An antibody approaching this site on the Pseudomonas DNA polymerase III delta subunit faced a mixed chemical problem. The largely helical surface set aromatic and aliphatic side chains among arginines, with acidic residues close by. A binder had to cover the hydrophobic parts while accommodating charges of both signs.

Target sequence: MNQHDQAAGLRQWAQQRVAQPTLMLFGSAKEAALAEQTLERWHRQGQRWVGDPACWQVRAVDNYRSDLPERWGVWIDSDLDAFRRTFTTLRRLREQGGPVQVLALHAGFAQQGLLNNLREAVQRYLGVRLLLITETHT

Starting Fv, heavy and light variable domains: VH: QVELVQSGAEVKKPGESLKISCKGSGYTFTRGYIGWVRQAPGKGLEWMGEIYPGNSNTEYSPSFQGQVTISADKSISTAYLQWSSLKASDTAMYYCARRKRIGPNYDYWGQGTLVTVSS VL: DIALTQPASVSGSPGQSITISCTGTSSDIKDLELVSWYQQHPGKAPKLMIYEDSKRPSGVSNRFSGSKSGNTASLTISGLQAEDEADYYCSSIDLSKATLVFGGGTKLTVL

Computed backbone of the complex, before any changes:
Amino acid sequence: MNQHDQAAGLRQWAQQRVAQPTLMLFGSAKEAALAEQTLERWHRQGQRWVGDPACWQVRAVDNYRSDLPERWGVWIDSDLDAFRRTFTTLRRLREQGGPVQVLALHAGFAQQGLLNNLREAVQRYLGVRLLLITETHT
Amino acid sequence: QVELVQSGAEVKKPGESLKISCKGSGYTFTRGYIGWVRQAPGKGLEWMGEIYPGNSNTEYSPSFQGQVTISADKSISTAYLQWSSLKASDTAMYYCARRKRIGPNYDYWGQGTLVTVSS
Amino acid sequence: DIALTQPASVSGSPGQSITISCTGTSSDIKDLELVSWYQQHPGKAPKLMIYEDSKRPSGVSNRFSGSKSGNTASLTISGLQAEDEADYYCSSIDLSKATLVFGGGTKLTVL
């Protein structure tokens, strides 16, 4: 897979013939509201796969179940310990038989190197593809 | 059964180059990582890095980045560790070890290759 | 950036239980992840004894158990036997670098 083109995995993750797609969020109801804001931000930034942000249904859950919708995301907090907590969350999701592709949602990090290191760690040690959205137009 | 067989002991002088090998059998070589671990005489284990032979993805410990080259030839199920210019401080036992694609745990180890670098 | 600290040595008598600790000393990551333990007899390659914090590979005695709490992992050996005399190493991932780190090792002596 091309490092510069996360879009193929993302298009597959997002592309389904459903009028109101559902994002299952491993997190809290507060984080679900933040995820909705993030979808709106990505839409404004030209991420075409988002479509109309109001059409997404974001559902927060604590645990994986195979009978839930297939699009999964994880919220990444902005504090110093956030990457360890996210790794631990994804480890638990994997132990529950969860999906191997998970969208990363966050408020916008200045430290892209750390996000890339988290992506490499979860791929290398958990076998999870963490989908990172490239937000820079600079 | 999974087996890792390493090349034999080496006696070298400072400044010489060296390439040691680790041949895997008993599993699909391209579907597991091969790591390299150094152990200086009387000292502990040091992770040097690893390679996934299926796609040549390679990672190095910060302590060894730029000091060695890890490579693999999947057509002969063999991984390599090489130096362009040995130092006396490179005297150590070098192990290769295999892990599955998921998890950082090395479940099979080679017998080790003793490298002695002395003037 | 993670360093894993182990006691240099521990000792016990046959039949006793002993515990070897492994403590992370990183500035940026507070908890250990995916801890493994390795046993190494003199002149031999290391052998995996515990993985994913507390799981045993097939063929490893249930006298060996692992646990983890926060930034400290523990290997416990119950019913100590002479053959348990060896060096023991922990390992954990360093999330800040996406790399693996070994602890300094602990020499277990059976008296």

All structures and outcomes here came from computational prediction, with no assay behind them. Numbering runs sequentially along each chain rather than by an antibody scheme. Antibody residues are marked heavy or light, and all others belong to the target.

In the starting model, heavy Y33, E50, N57 and E59 surrounded target R124, while CDR-H3 lay against target Y125 and L126. The light chain covered target F87 and offered carboxylates to target R84 and R91. Each step was made on the template, meaning the best design so far.

## Step 1: heavy G103F

Between the template and the heavy G103F variant, neither was predicted to be the better binder. The CDR-H3 glycine had made a backbone-to-backbone hydrogen bond with target Y125. Phenylalanine kept that bond and also leaned against target L126. There was evidently room for a ring, but the added packing brought no clear benefit, and glycine stayed.

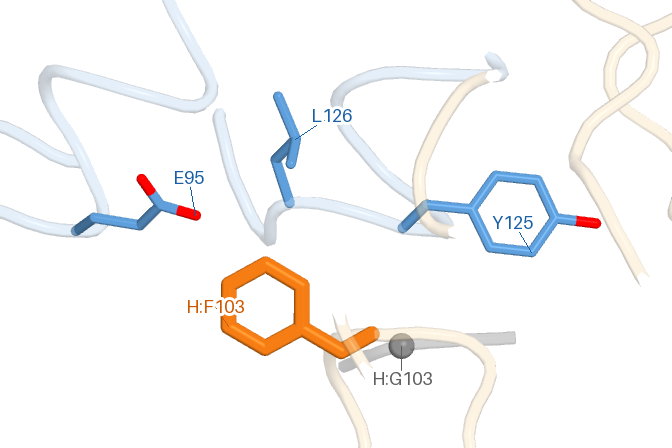
Heavy G103F, with the old side chain in gray, the new one in orange, and target E95, Y125 and L126 in blue. These views use one predicted model apiece and draw its polar contacts as dashes; some don't hold up in repeat predictions, and the text doesn't count them.

## Step 2: heavy P104L

Introducing heavy P104L gave looser predicted binding. Both proline and leucine rested against target Y125 from CDR-H3, and light L34 now touched that ring too, so the contacts did not explain the decline. The bulkier leucine may have fitted this part of the loop less comfortably. The template kept proline.

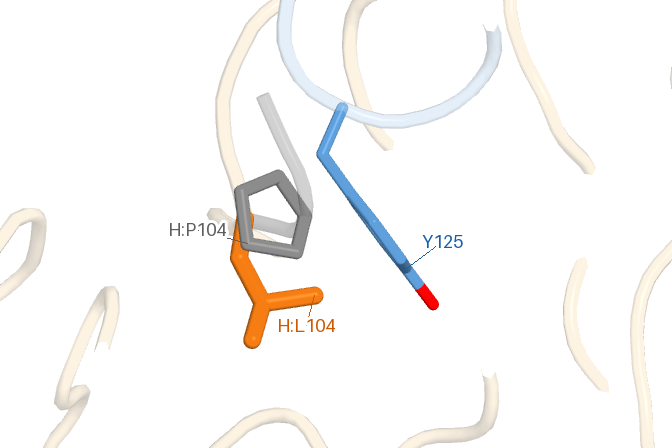
Heavy P104L beside target Y125.

## Step 3: heavy G103Y and light E33V

Incorporating heavy G103Y and light E33V reduced the modelled affinity. In CDR-L1, valine still touched target F87 but could not replace the glutamate's hydrogen bond to target T88 or its salt bridge with R91. Heavy Y103 only grazed target Y125, without the backbone hydrogen bond, and heavy N57 lost its bond to target R124. Polar contacts suffered on both chains, so neither substitution could be blamed alone. Both were dropped.

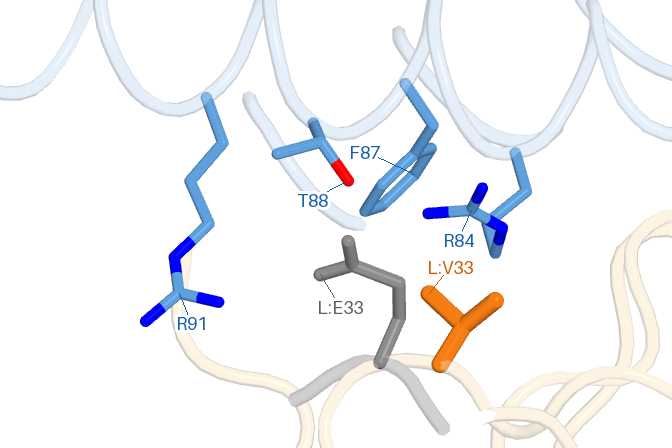
Light E33V with target R84, F87, T88 and R91.

## Step 4: heavy N57D and light K30I

After heavy N57D and light K30I, computed binding stayed about level with the template. In CDR-H2, aspartate turned a hydrogen bond with target R124 into a salt bridge. In CDR-L1, the lysine had only brushed target D81 and R84, and isoleucine just brushed the latter. Since target R124 already paired with heavy E50 and E59, another carboxylate may have had little to add. Neither substitution was retained.

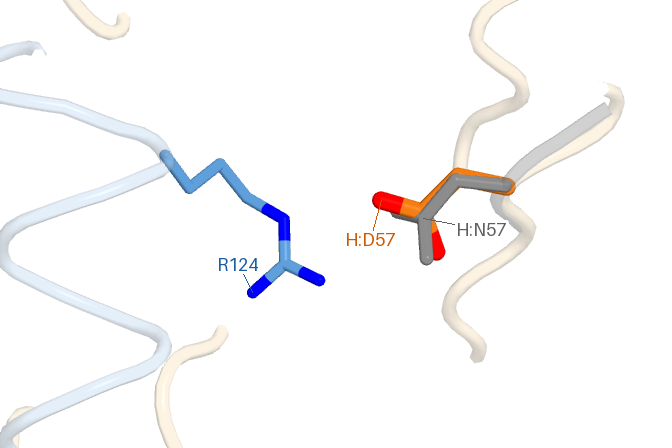
Heavy N57D next to target R124.

## Step 5: heavy E59R

Heavy E59R was predicted to be an affinity-enhancing substitution. The CDR-H2 glutamate had lain against target R124 and formed a salt bridge with it. Arginine gave up the bridge, kept the packing and hydrogen-bonded to target N117.

An arginine beside an arginine might have seemed unpromising, but heavy E50 remained to supply a countercharge, and acidic target E120 was nearby. The position probably profited more from a long hydrogen-bond donor than from an acid. This variant became the template.

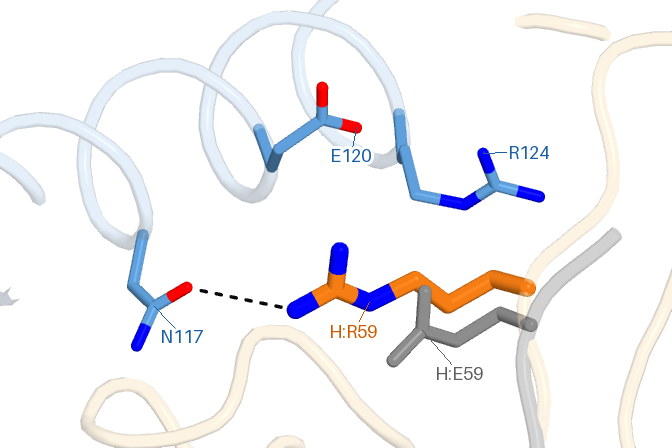
Heavy E59R among target N117, E120 and R124.

## Step 6: heavy Y33K, light L34Y and light D53S

Compared with a variant carrying heavy Y33K, light L34Y and light D53S, the template was the better predicted binder. In CDR-H1, the tyrosine had packed against target R124. Lysine hydrogen-bonded to that residue's backbone instead, but brought positive charge close to its guanidinium.

Light Y34 kept the leucine's contacts with target F87 and R91 and reached L126, while other CDR-L1 residues gained packing. Light S53 lost the aspartate's salt bridge with target R91. Trading an aromatic contact for charge repulsion was a plausible cost, though it was not isolated. All three substitutions were set aside.

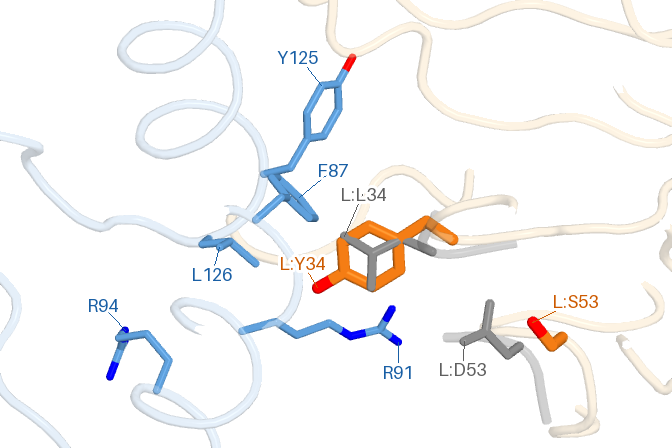
Light L34Y and D53S with target F87, R91, R94, Y125 and L126.

## Step 7: heavy E50D, T58Y and G103F

With heavy E50D, T58Y and G103F introduced, the model showed looser binding. Heavy D50 preserved the salt bridge with target R124 but, being a methylene shorter, no longer packed against it. Heavy position 58 scarcely met that arginine with either side chain, and heavy F103 kept the backbone bond to target Y125. Because heavy G103F had been neutral on the earlier template, suspicion fell on the CDR-H2 pair. The template stood.

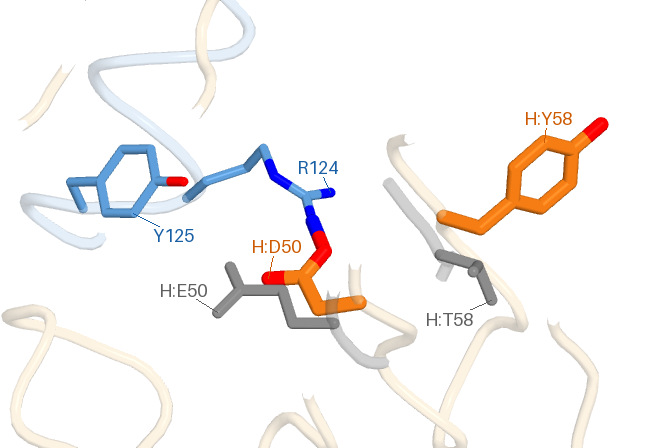
Heavy E50D and T58Y near target R124 and Y125.

## Step 8: heavy E50V and light L95W

Incorporating heavy E50V and light L95W sharply reduced predicted affinity. The antibody could no longer be placed reliably on the target, so no new contacts could be read. Valine removed a carboxylate that had paired with target R124, and tryptophan put a large ring where the CDR-L3 leucine had met target R84 and F87. Lost charge pairing, crowding or both could have been responsible, and the pair was discarded.

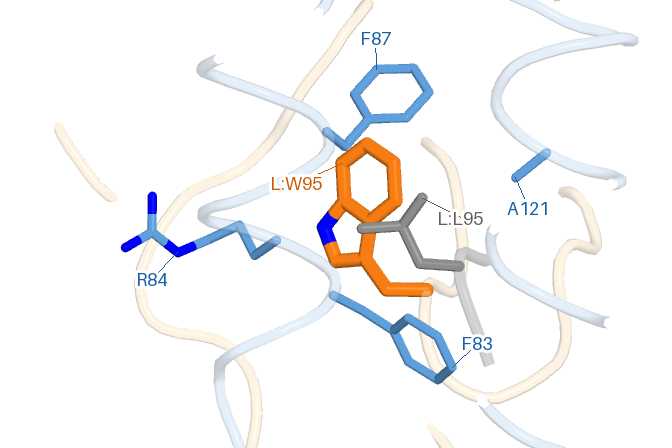
Light L95W with target F83, R84, F87 and A121.

## Step 9: light E52Q

Light E52Q moved modelled binding neither clearly up nor down. This CDR-L2 glutamate had sat near the like charge of target E95. Glutamine removed that apparent repulsion and made only glancing contact with target R91. The neighbouring acids had presumably cost little, perhaps because solvent screened them. Glutamate remained.

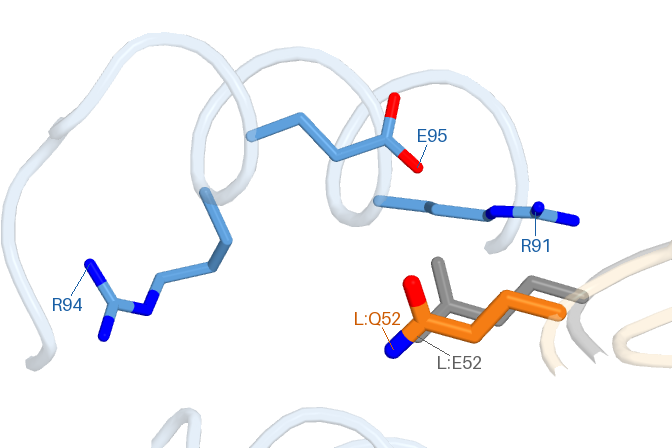
Light E52Q near target R91, R94 and E95.

## Step 10: heavy P104S, light D31E and light D53V

Together, heavy P104S, light D31E and light D53V were affinity-enhancing in the prediction. Heavy S104 still lay against target Y125, and light E31 kept the packing and salt bridge with target R84 on a longer side chain. Light V53 surrendered the salt bridge with target R91, but framework light K68 also ceased to sit near that like charge.

New packing appeared along CDR-L1, where light K30, E33 and L34 met target D81, T88 and Y125, respectively. The loop seemed to have settled more closely, although no single substitution could be credited. All three entered the template.

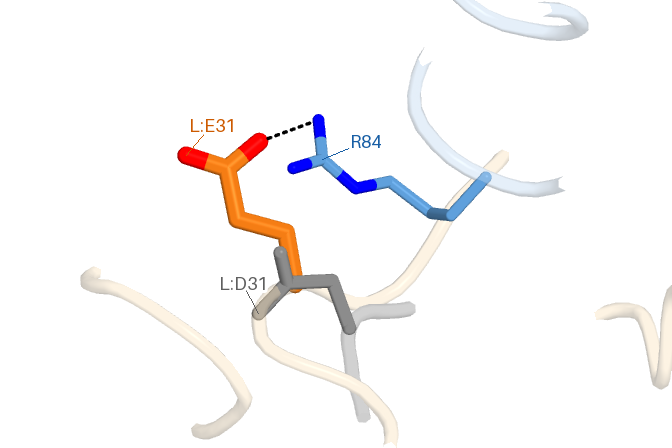
Light D31E beside target R84.

## Step 11: heavy N105E and light L95I

Of the template and the variant with heavy N105E and light L95I, the variant was predicted to bind better. Heavy position 105, in CDR-H3, had no consistent target contact before or after. Light I95 retained the leucine's contacts with target R84 and F87 and added F83, while light E33 gained packing against target R91.

Branching at the beta carbon may have suited this aromatic patch, though an indirect contribution from heavy E105 could not be excluded. Both substitutions were carried forward.

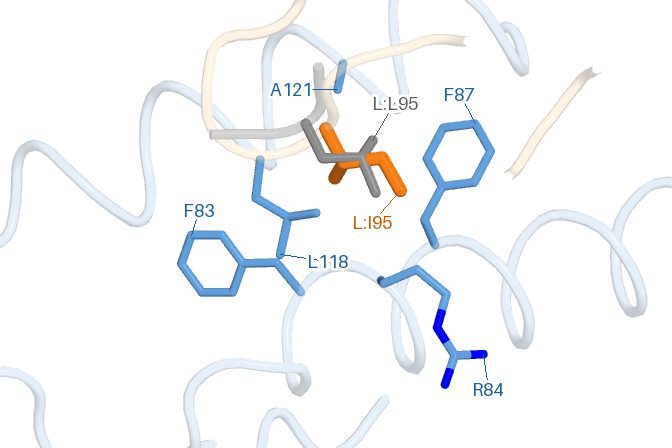
Light L95I with target F83, R84, F87, L118 and A121.

## Step 12: heavy R59E and light E31D

Introducing the reversions heavy R59E and light E31D loosened computed binding. Heavy E59 still touched target R124 but did not recover its original salt bridge. It also lost the hydrogen bond to target N117 and put negative charge near target E120.

Light D31 held its bridge with target R84, yet light I29 and E33 stopped packing against that arginine, and light K30 lost its backbone hydrogen bond to target D81. Either reversion could have contributed, and neither was kept.

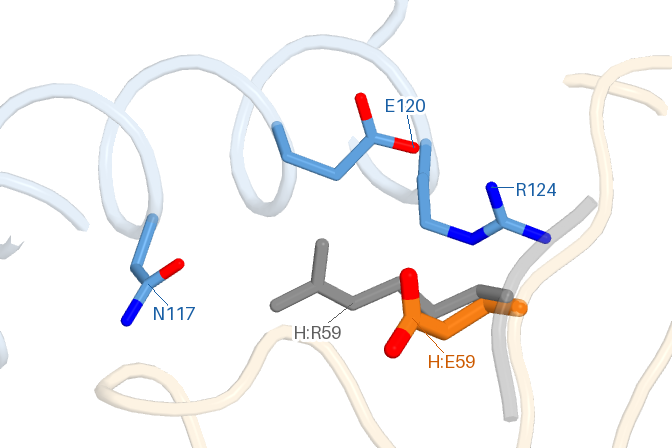
Heavy R59E among target N117, E120 and R124.

## Step 13: light E52R and T99V

Incorporating light E52R and T99V lowered the expected affinity. Arginine might have paired with target E95, but it found no lasting partner. In CDR-L3, valine only skimmed target Y125, as threonine had. The losses lay in CDR-L1, where light D28 and I29 no longer packed against target L80 and R84, and light K30 lost its backbone bond to target D81. The local contacts did not explain that shift. The template was unchanged.

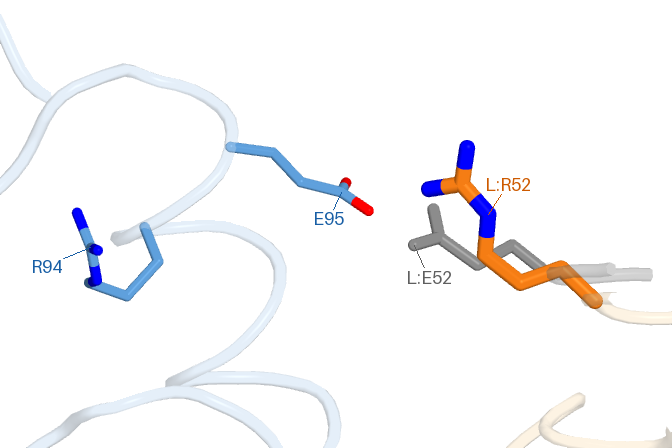
Light E52R near target R94 and E95.

## Step 14: heavy R59E and light A98G

After heavy R59E and light A98G, predicted binding fell far below the template's. Heavy E59 kept only its packing against target R124, losing target N117 and E120. In CDR-L3, glycine gained a backbone hydrogen bond to target Y125 but lacked the methyl group that had rested on target E120 and A121. Light I29 and K30 again lost interactions.

Both substitutions withdrew contact from the same stretch of helix, and glycine may also have loosened its loop, which together could account for the size of the drop. Both were rejected.

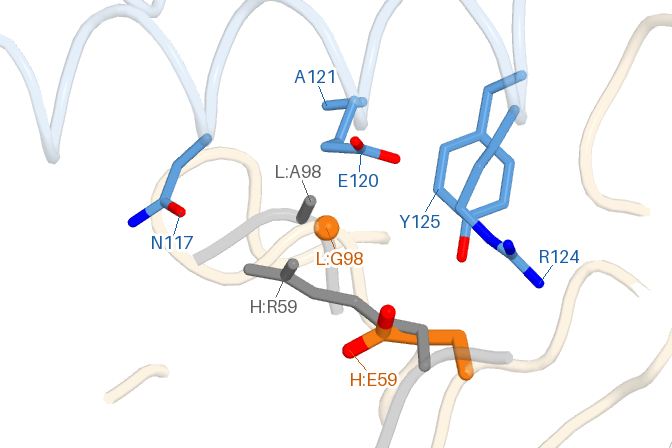
Light A98G and heavy R59E with target N117, E120, A121, R124 and Y125.

## The resulting design

The best design was the template from step 11, predicted to bind far better than the start and with a confidently modelled interface. It carried heavy E59R, P104S and N105E, and light D31E, D53V and L95I.

Final Fv: VH: QVELVQSGAEVKKPGESLKISCKGSGYTFTRGYIGWVRQAPGKGLEWMGEIYPGNSNTRYSPSFQGQVTISADKSISTAYLQWSSLKASDTAMYYCARRKRIGSEYDYWGQGTLVTVSS VL: DIALTQPASVSGSPGQSITISCTGTSSDIKELELVSWYQQHPGKAPKLMIYEVSKRPSGVSNRFSGSKSGNTASLTISGLQAEDEADYYCSSIDISKATLVFGGGTKLTVL

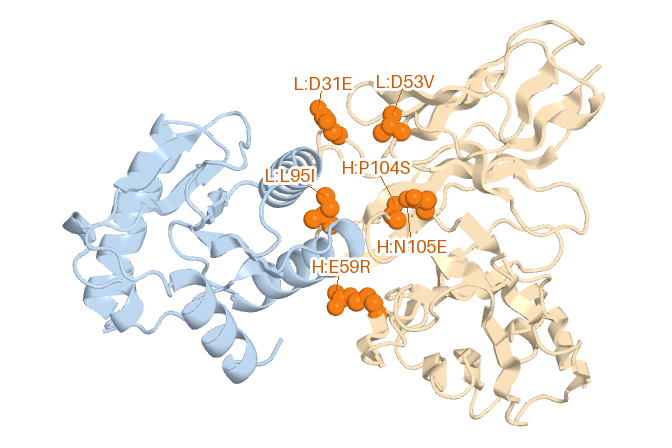
The whole final complex, with the target pale blue, the binder pale orange and side chains that differ from the start as orange spheres.

## What the target asked of a binder

Around target R124, the predictions favored an aromatic at heavy 33 and a full-length glutamate at heavy 50. Arginine at heavy 59, reaching target N117 and E120, was the only gain traced to a single substitution. Along target Y125, the favored designs kept the backbone bond from heavy 103 and a compact residue at heavy 104.

The light-chain preferences rested on combined substitutions and were less certain. They pointed to glutamates at light 31 and 33 for target R84, T88 and R91, isoleucine at light 95 against target F83 and F87, and alanine at light 98 against target E120 and A121. The salt bridge from light 53 was dispensable.

The predictions disfavored leucine at heavy 104, along with combinations that shortened or removed the acid at heavy 50, removed it at light 33, or restored it at heavy 59. Combinations containing heavy K33 or light R52, W95 or G98 also fared poorly. Overall, the models favored side chains whose length and shape suited the whole neighbourhood, and simply opposing the nearest target charge was an unreliable guide.